Client: The target is a bacterial cupin type-2 domain-containing protein.

Target sequence: MTNSLIRNLFQLIPSSLPHEVFETLAETSTIKIERIISKGHHSPENFWYDQEQTEWVLLLKGQAHLEFEQGIIELNPGDYLTIAAHQKHRVAWTTPEQETLWLVVFYDEGYQLKAGQI

Starting minibinder: NNNDEPYLSYRRYYRLKIKNVKQAMSRLRRAGISEEEALRKFRKIEETLRRLERDIEEMEEVDDPEEIRAYRRKFDEALGKANRTLEELAQ

The two are predicted to dock like this:
């Protein structure tokens, strides 16, 4: 019997990615867990994300550059970070050579970690 | 301008802006904003956000830069209005 309760983040990746793919994995009024699939996709010039929730970001596969007001960081598989609410950031680059798999968790700062993480 | 337009991730940007409006509205509701006029404004914003979510899906089928710019103008106008309304209610 196939275990239908188990899902795998490395499976069911579209063979064509004209655009990034967003899949909600779990969601409540205060938490959202998402898989994002990129391949060469990146933020338009001068587009900065500024979000109400804290975002925990893990890169599972591929390679990406995140840009903050203070500079650019490189993410490799296994790297993760926490982006504070309202901390401006953008995706400067994702590799066009393979899929980049992101796991992101958005949550409220009601259990506040200190501001100032990247 | 460069030739990487198909790889520019406008969808990710606008999905995040929609989520921000949803969270701002949720915070006002939790803060006890319950006047009839305010509730009507919340419903109007919710309808707008549902429409924008559908529009983002439609934009996934579009490669024409002019059509993409038209969607972007629509998103910017609608989200700007929603944010202004929520800011006023927060005062």
């Amino acid at each position: 019997m196939t275990n239908s309760l188990i899902r795998n983040l490395f499976q069911l990746i579209p063979s064509s990615l004209p655009h990034e793919v967003f899949e909600t994995l779990a969601e409540t009024s205060t938490i959202k867990i998402e898989r994002i699939i990129s391949k060469g996709h990146h933020s338009p010039e001068n587009f900065w994300y500024d979000q109400e929730q804290t975002e925990w970001v893990l890169l599972l596969k591929g390679q990406a550059h995140l840009e903050f007001e203070q500079g650019i960081i490189e993410l490799n598989p296994g790297d993760y970070l926490t982006i504070a609410a309202h901390q401006k950031h953008r995706v400067a680059w994702t590799t066009p050579e393979q899929e980049t798999l992101w796991l992101v968790v958005f949550y409220d700062e009601g259990y506040q970690l200190k501001a100032g993480q990247i | 301008n460069n030739n990487d337009e198909p790889y520019l991730s406008y969808r990710r940007y606008y999905r995040l802006k929609i989520k921000n409006v949803k969270q701002a509205m949720s915070r006002l509701r939790r803060a006890g904003i319950s006047e009839e006029e305010a509730l009507r404004k919340f419903r109007k914003i919710e309808e707008t956000l549902r429409r924008l979510e559908r529009d983002i899906e439609e934009m996934e089928e579009v490669d024409d830069p002019e059509e993409i710019r038209a969607y972007r103008r629509k998103f910017d106008e609608a989200l700007g209005k929603a944010n202004r309304t929520l800011e006023e209610l927060a005062q």

Consultant: All structures and binding changes here are computed predictions, unconfirmed by measurement.

Client: What happens with Q23→T and R27→H in the binder's first helix?

Consultant: Q23 rests against target E52 and Q53, while R27 forms a salt bridge with E52 and hydrogen-bonds to its backbone. The pair is predicted to impair binding, so the starting design remains our template. No reliable pose emerges. Histidine, shorter and mostly neutral, may fail to replace the salt bridge, but either edit could be responsible.

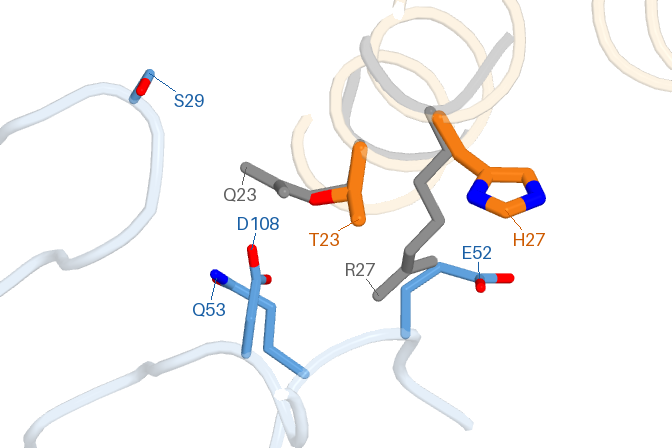
Q23→T and R27→H overlaid on the earlier pose near target S29, E52, Q53 and D108, with old side chains gray, new ones orange and target residues blue. The close-ups each come from a single predicted structure, whose polar contacts are dashed; a bond that most other predictions lack is treated as absent in the text.

Client: What about L16→R in the same helix?

Consultant: L16 lies against target Y49 and F106. The edit is computed to be unfavorable and is set aside. The binder's placement becomes uncertain; perhaps, in this template, a charge beside those aromatic rings goes uncompensated.

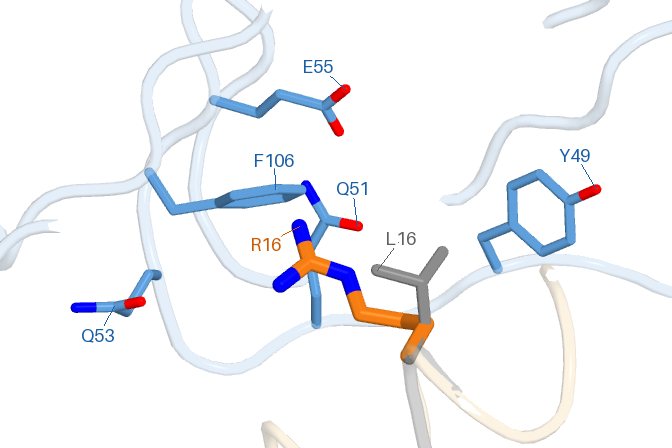
L16→R overlaid on the earlier pose near target Y49, Q51 and F106.

Client: And D63→H, in a binder loop?

Consultant: D63 only grazes target H19. Predicted binding is essentially unchanged, and the template stays. H63 makes no lasting contact, which suggests a peripheral position, although binder R72 now meets target F47.

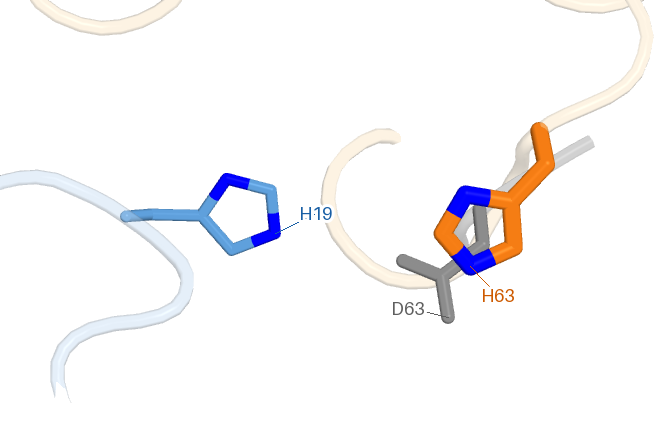
D63→H near target H19.

Client: How does Q23→V fare alone?

Consultant: This replaces the glutamine lying against target E52 and Q53. It is predicted to improve binding greatly, and the variant becomes the template. V23 touches the same residues, and binder S9 gains a hydrogen bond to the backbone of target H42. A compact, nonpolar side chain may fit their carbon portions with less flexibility to lose.

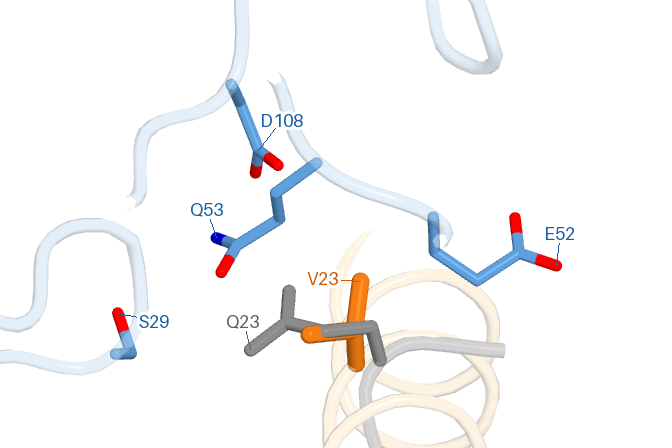
Q23→V beside target E52 and Q53.

Client: What of R11→T with R12→M, early in the first helix?

Consultant: R11 touches target H19. R12 pairs with target E20 and lies against F22, I36 and Y49. These edits are expected to hurt badly and are dropped. There is no dependable pose to inspect. Methionine cannot keep the salt bridge, a plausible cost, though its effect is not separated from threonine's.

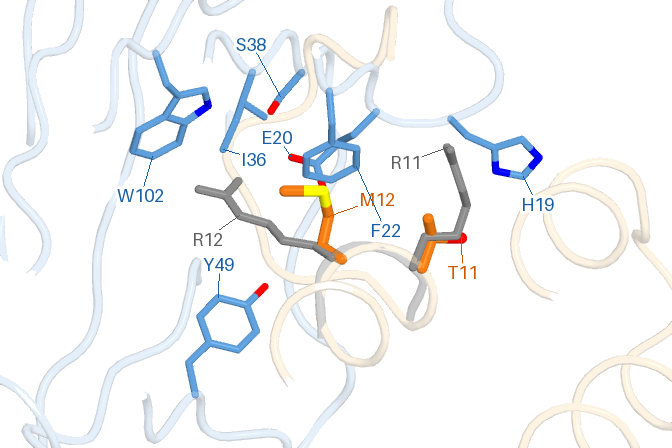
R11→T and R12→M overlaid on the earlier pose near target H19, E20, F22 and Y49.

Client: Suppose Y10→L comes with R12→Y?

Consultant: Y10 sits against target P44 and F47, and R12 has its salt bridge to target E20. The combination is computed to be unfavorable, leaving the template unchanged. Both new residues keep their predecessors' nonpolar partners, but Y12 trades the salt bridge for a hydrogen bond to target E34. That may be a poor exchange, and the smaller L10 could also contribute.

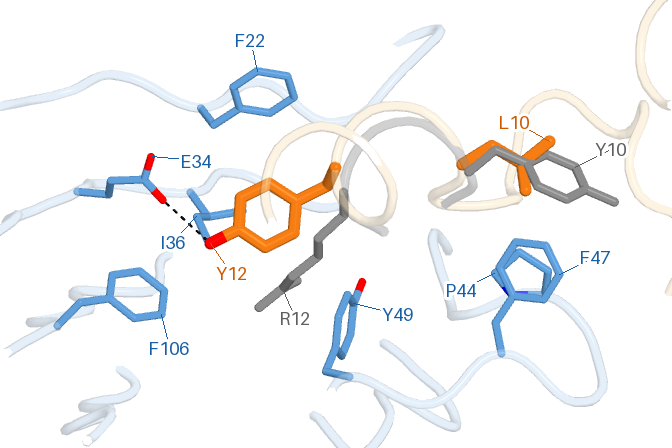
Y10→L and R12→Y among target F22, E34, P44, F47 and Y49.

Client: How about Y7→G with A24→K?

Consultant: Y7, in the loop before the first helix, leans on target G40 and H41 and shares a backbone hydrogen bond with H42. A24, in the helix, has no consistent contact. Together the edits are predicted to improve binding, and both enter the template. G7 keeps the backbone bond, and K24 forms a salt bridge with target E52, while binder S9 loses its recently gained bond. The new charge pair may outweigh the losses, but neither edit is seen alone.

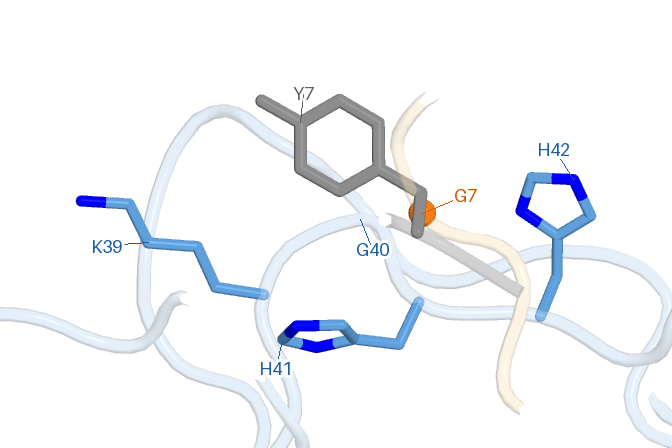
Y7→G beside target G40, H41 and H42.

Client: What does L16→R do on this template?

Consultant: It again removes the leucine against target Y49 and F106. Here it is expected to hurt severely, so leucine stays. With no trustworthy pose, a poorly accommodated charge remains only a possible explanation.

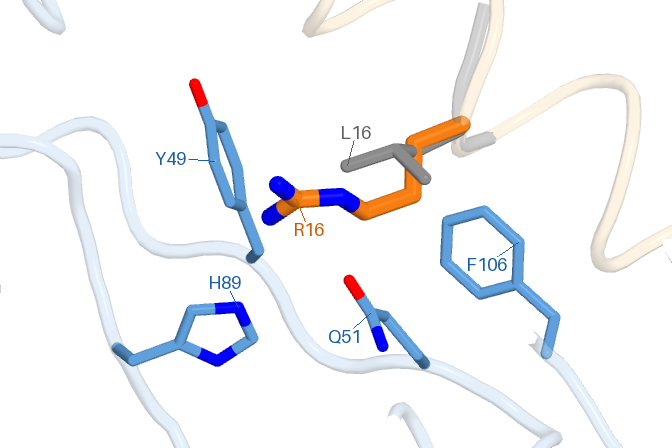
L16→R overlaid on the template's pose near target Y49, Q51, H89 and F106.

Client: And L8→F with N20→L?

Consultant: Loop residue L8 touches target H42 and P44. N20, in the first helix, contacts target Q51 and E52 and hydrogen-bonds to the backbone of D50 and E52. This variant is computed to be strongly unfavorable and is discarded. Its pose is unresolved. Leucine's side chain cannot make those hydrogen bonds, and phenylalanine might also crowd the loop.

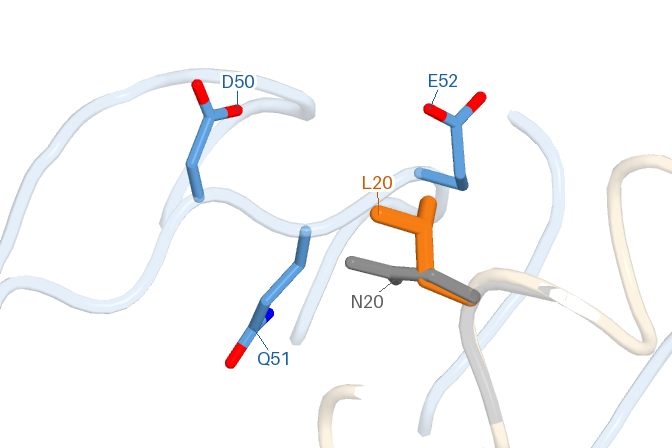
N20→L overlaid on the earlier pose near target D50, Q51 and E52.

Client: What if R12→Y is paired with Y13→L?

Consultant: R12 pairs with target E20, and its helix neighbor Y13 rests on target F47 and Y49. The edits are predicted to impair binding sharply, and neither is kept. The new contacts are uncertain, but giving up both a salt bridge and an aromatic contact plausibly undermines the grip around target Y49.

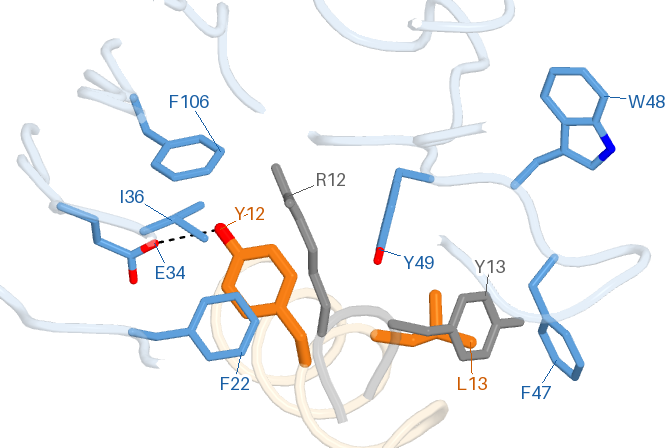
R12→Y and Y13→L near target F22, I36, F47 and Y49.

Client: How do L16→K and R27→L behave?

Consultant: L16 covers target Y49 and F106, while R27 now forms salt bridges with target E52 and D108. The pair is expected to hurt greatly, so the template holds. No convincing placement emerges. Adding charge beside aromatic rings and removing it beside acidic residues could each be costly.

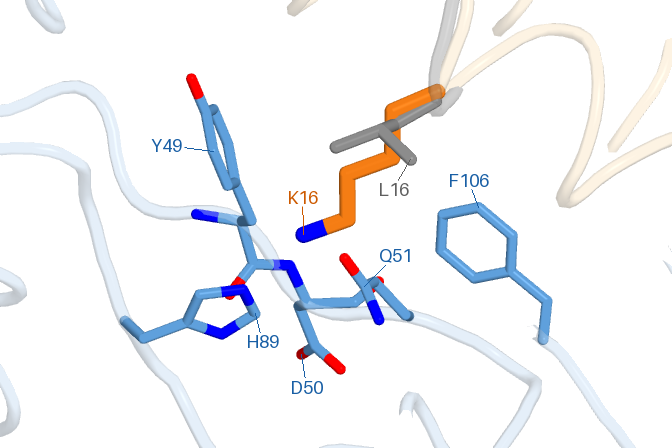
L16→K overlaid on the earlier pose near target Y49, Q51 and F106.

Client: What about L8→Y with Y10→I?

Consultant: Both old residues touch target P44, with L8 also on H42 and Y10 on F47. The result is computed to be very unfavorable and is not carried forward. The binder adopts a different pose: I10 retains the same partners, but Y8 moves to target H19 and F22. The larger ring may not fit leucine's place, although both variants with an aromatic there carry a second edit.

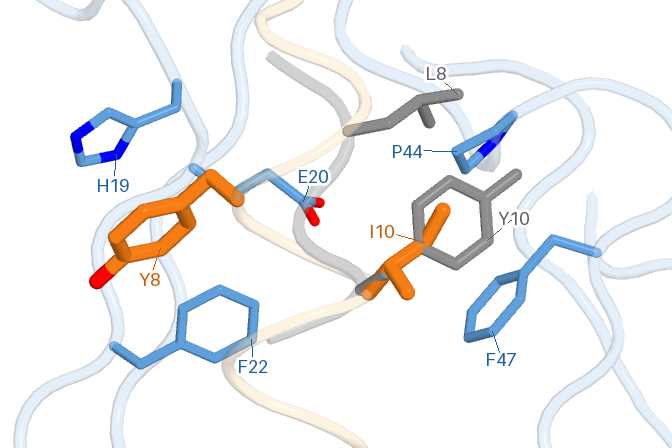
L8→Y and Y10→I near target H19, F22, P44 and F47, with the old binder overlaid on the new pose.

Client: And K19→Y, midway along the first helix?

Consultant: K19 touches target F106. The edit is expected to help and joins the template. Y19 lies against target K32, Q53 and F106 and hydrogen-bonds to Q53. The ring probably offers a broader surface while removing a positive charge near K32. Elsewhere, binder S26 bonds to the backbone of target S29, binder R30 meets target T30, and binder R11 leaves target H19.

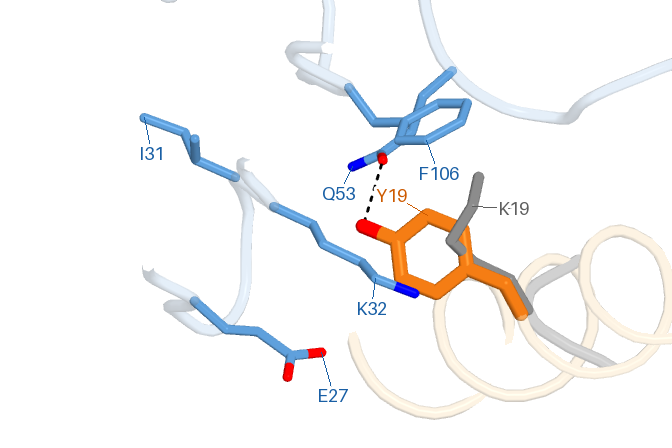
K19→Y among target K32, Q53 and F106.

Client: What happens with G7→Y and L16→R together?

Consultant: G7 holds target H42 through backbone hydrogen bonding, and L16 touches target Y49, Q51 and F106. This combination is predicted to improve binding and becomes the template. Y7 regains target G40 and H41. R16 keeps leucine's partners and adds a salt bridge to target E34. Binder S9 and N20 gain hydrogen bonds to target H42 and Q51, respectively, and binder R11 returns to target H19.

Arginine may suit this site only when its charge finds a partner. Y7 was also present in the first L16→R variant, so it cannot explain the reversal alone. The intervening edits, perhaps K19→Y, may help position R16, but the separate contributions are unknown.

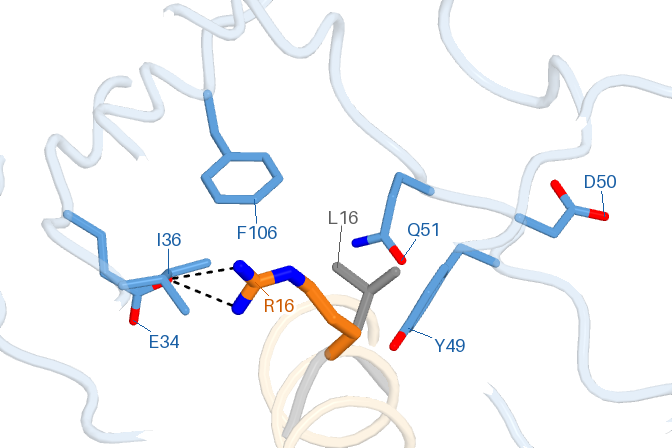
L16→R among target E34, Y49, Q51 and F106.

Client: How about S9→H, just before the first helix?

Consultant: S9 hydrogen-bonds to target E20 and the backbone of H42. Histidine is computed to be unfavorable, so serine stays. H9 touches target E20, H41 and H42 but loses those bonds, suggesting that a small hydroxyl suits this spot better than a ring.

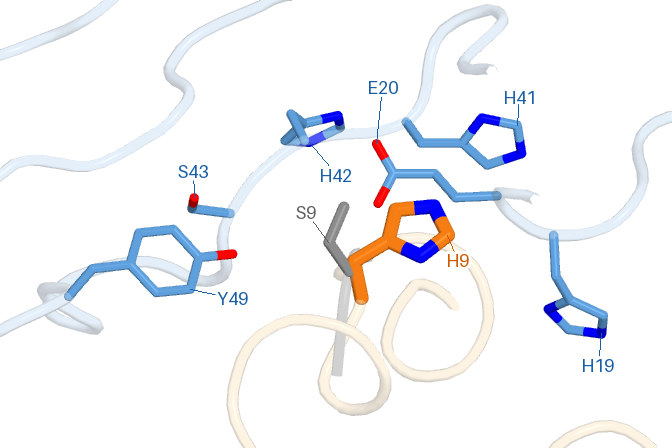
S9→H beside target E20, H41 and H42.

Client: And R11→V?

Consultant: R11 now lies against target H19 and F22 and bonds to the backbone of E20. The edit is expected to make little difference, and the template is retained. V11 keeps only the F22 contact, so the others appear dispensable. This hints that R12→M was the costlier edit in the earlier pair, though the template and the substitution at position 11 differ.

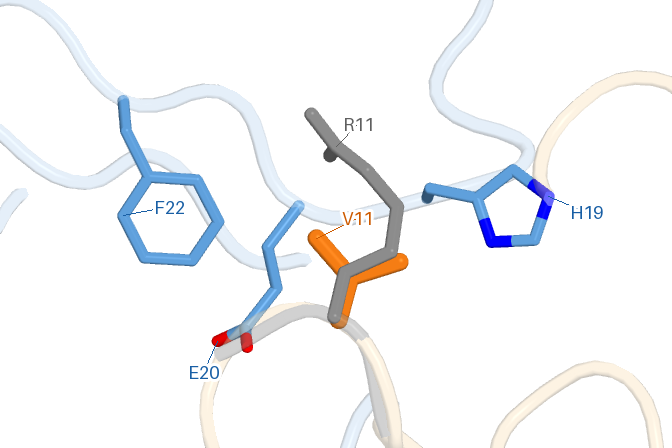
R11→V near target H19, E20 and F22.

Client: Which design comes out best, and what does this target want?

Consultant: The best carries L16→R, K19→Y, Q23→V and A24→K, which together are predicted to improve binding greatly over the start.

Its sequence is: NNNDEPYLSYRRYYRRKIYNVKVKMSRLRRAGISEEEALRKFRKIEETLRRLERDIEEMEEVDDPEEIRAYRRKFDEALGKANRTLEELAQ

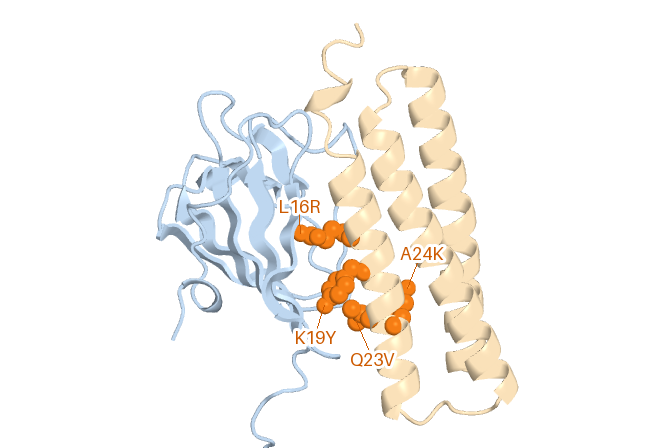
The final complex, with the target pale blue, the binder pale orange and side chains that differ from the start as orange spheres.

Consultant: The predictions favor an interface carried by the binder's first helix and the loop before it. Single edits give the clearest preferences: compact valine at 23 against target E52 and Q53, tyrosine at 19 against target K32 and F106, and small, hydrogen-bonding serine at 9.

Paired edits suggest, less firmly, keeping leucine at 8, aromatics at 10 and 13 around target F47, and asparagine at 20 for the target's backbone. They also favor positive side chains with acidic partners: binder R12 with target E20, and binder K24 and R27 with target E52. Position 16 needs nonpolar surface against target Y49 and F106, and arginine is favored there only in the setting where it is modelled reaching E34.

Binder positions 11 and 63 appear tolerant. The predictions argue against extra bulk at 8 or 9, removing the charges at 12 or 27, and assuming that an edit behaves alike in every template.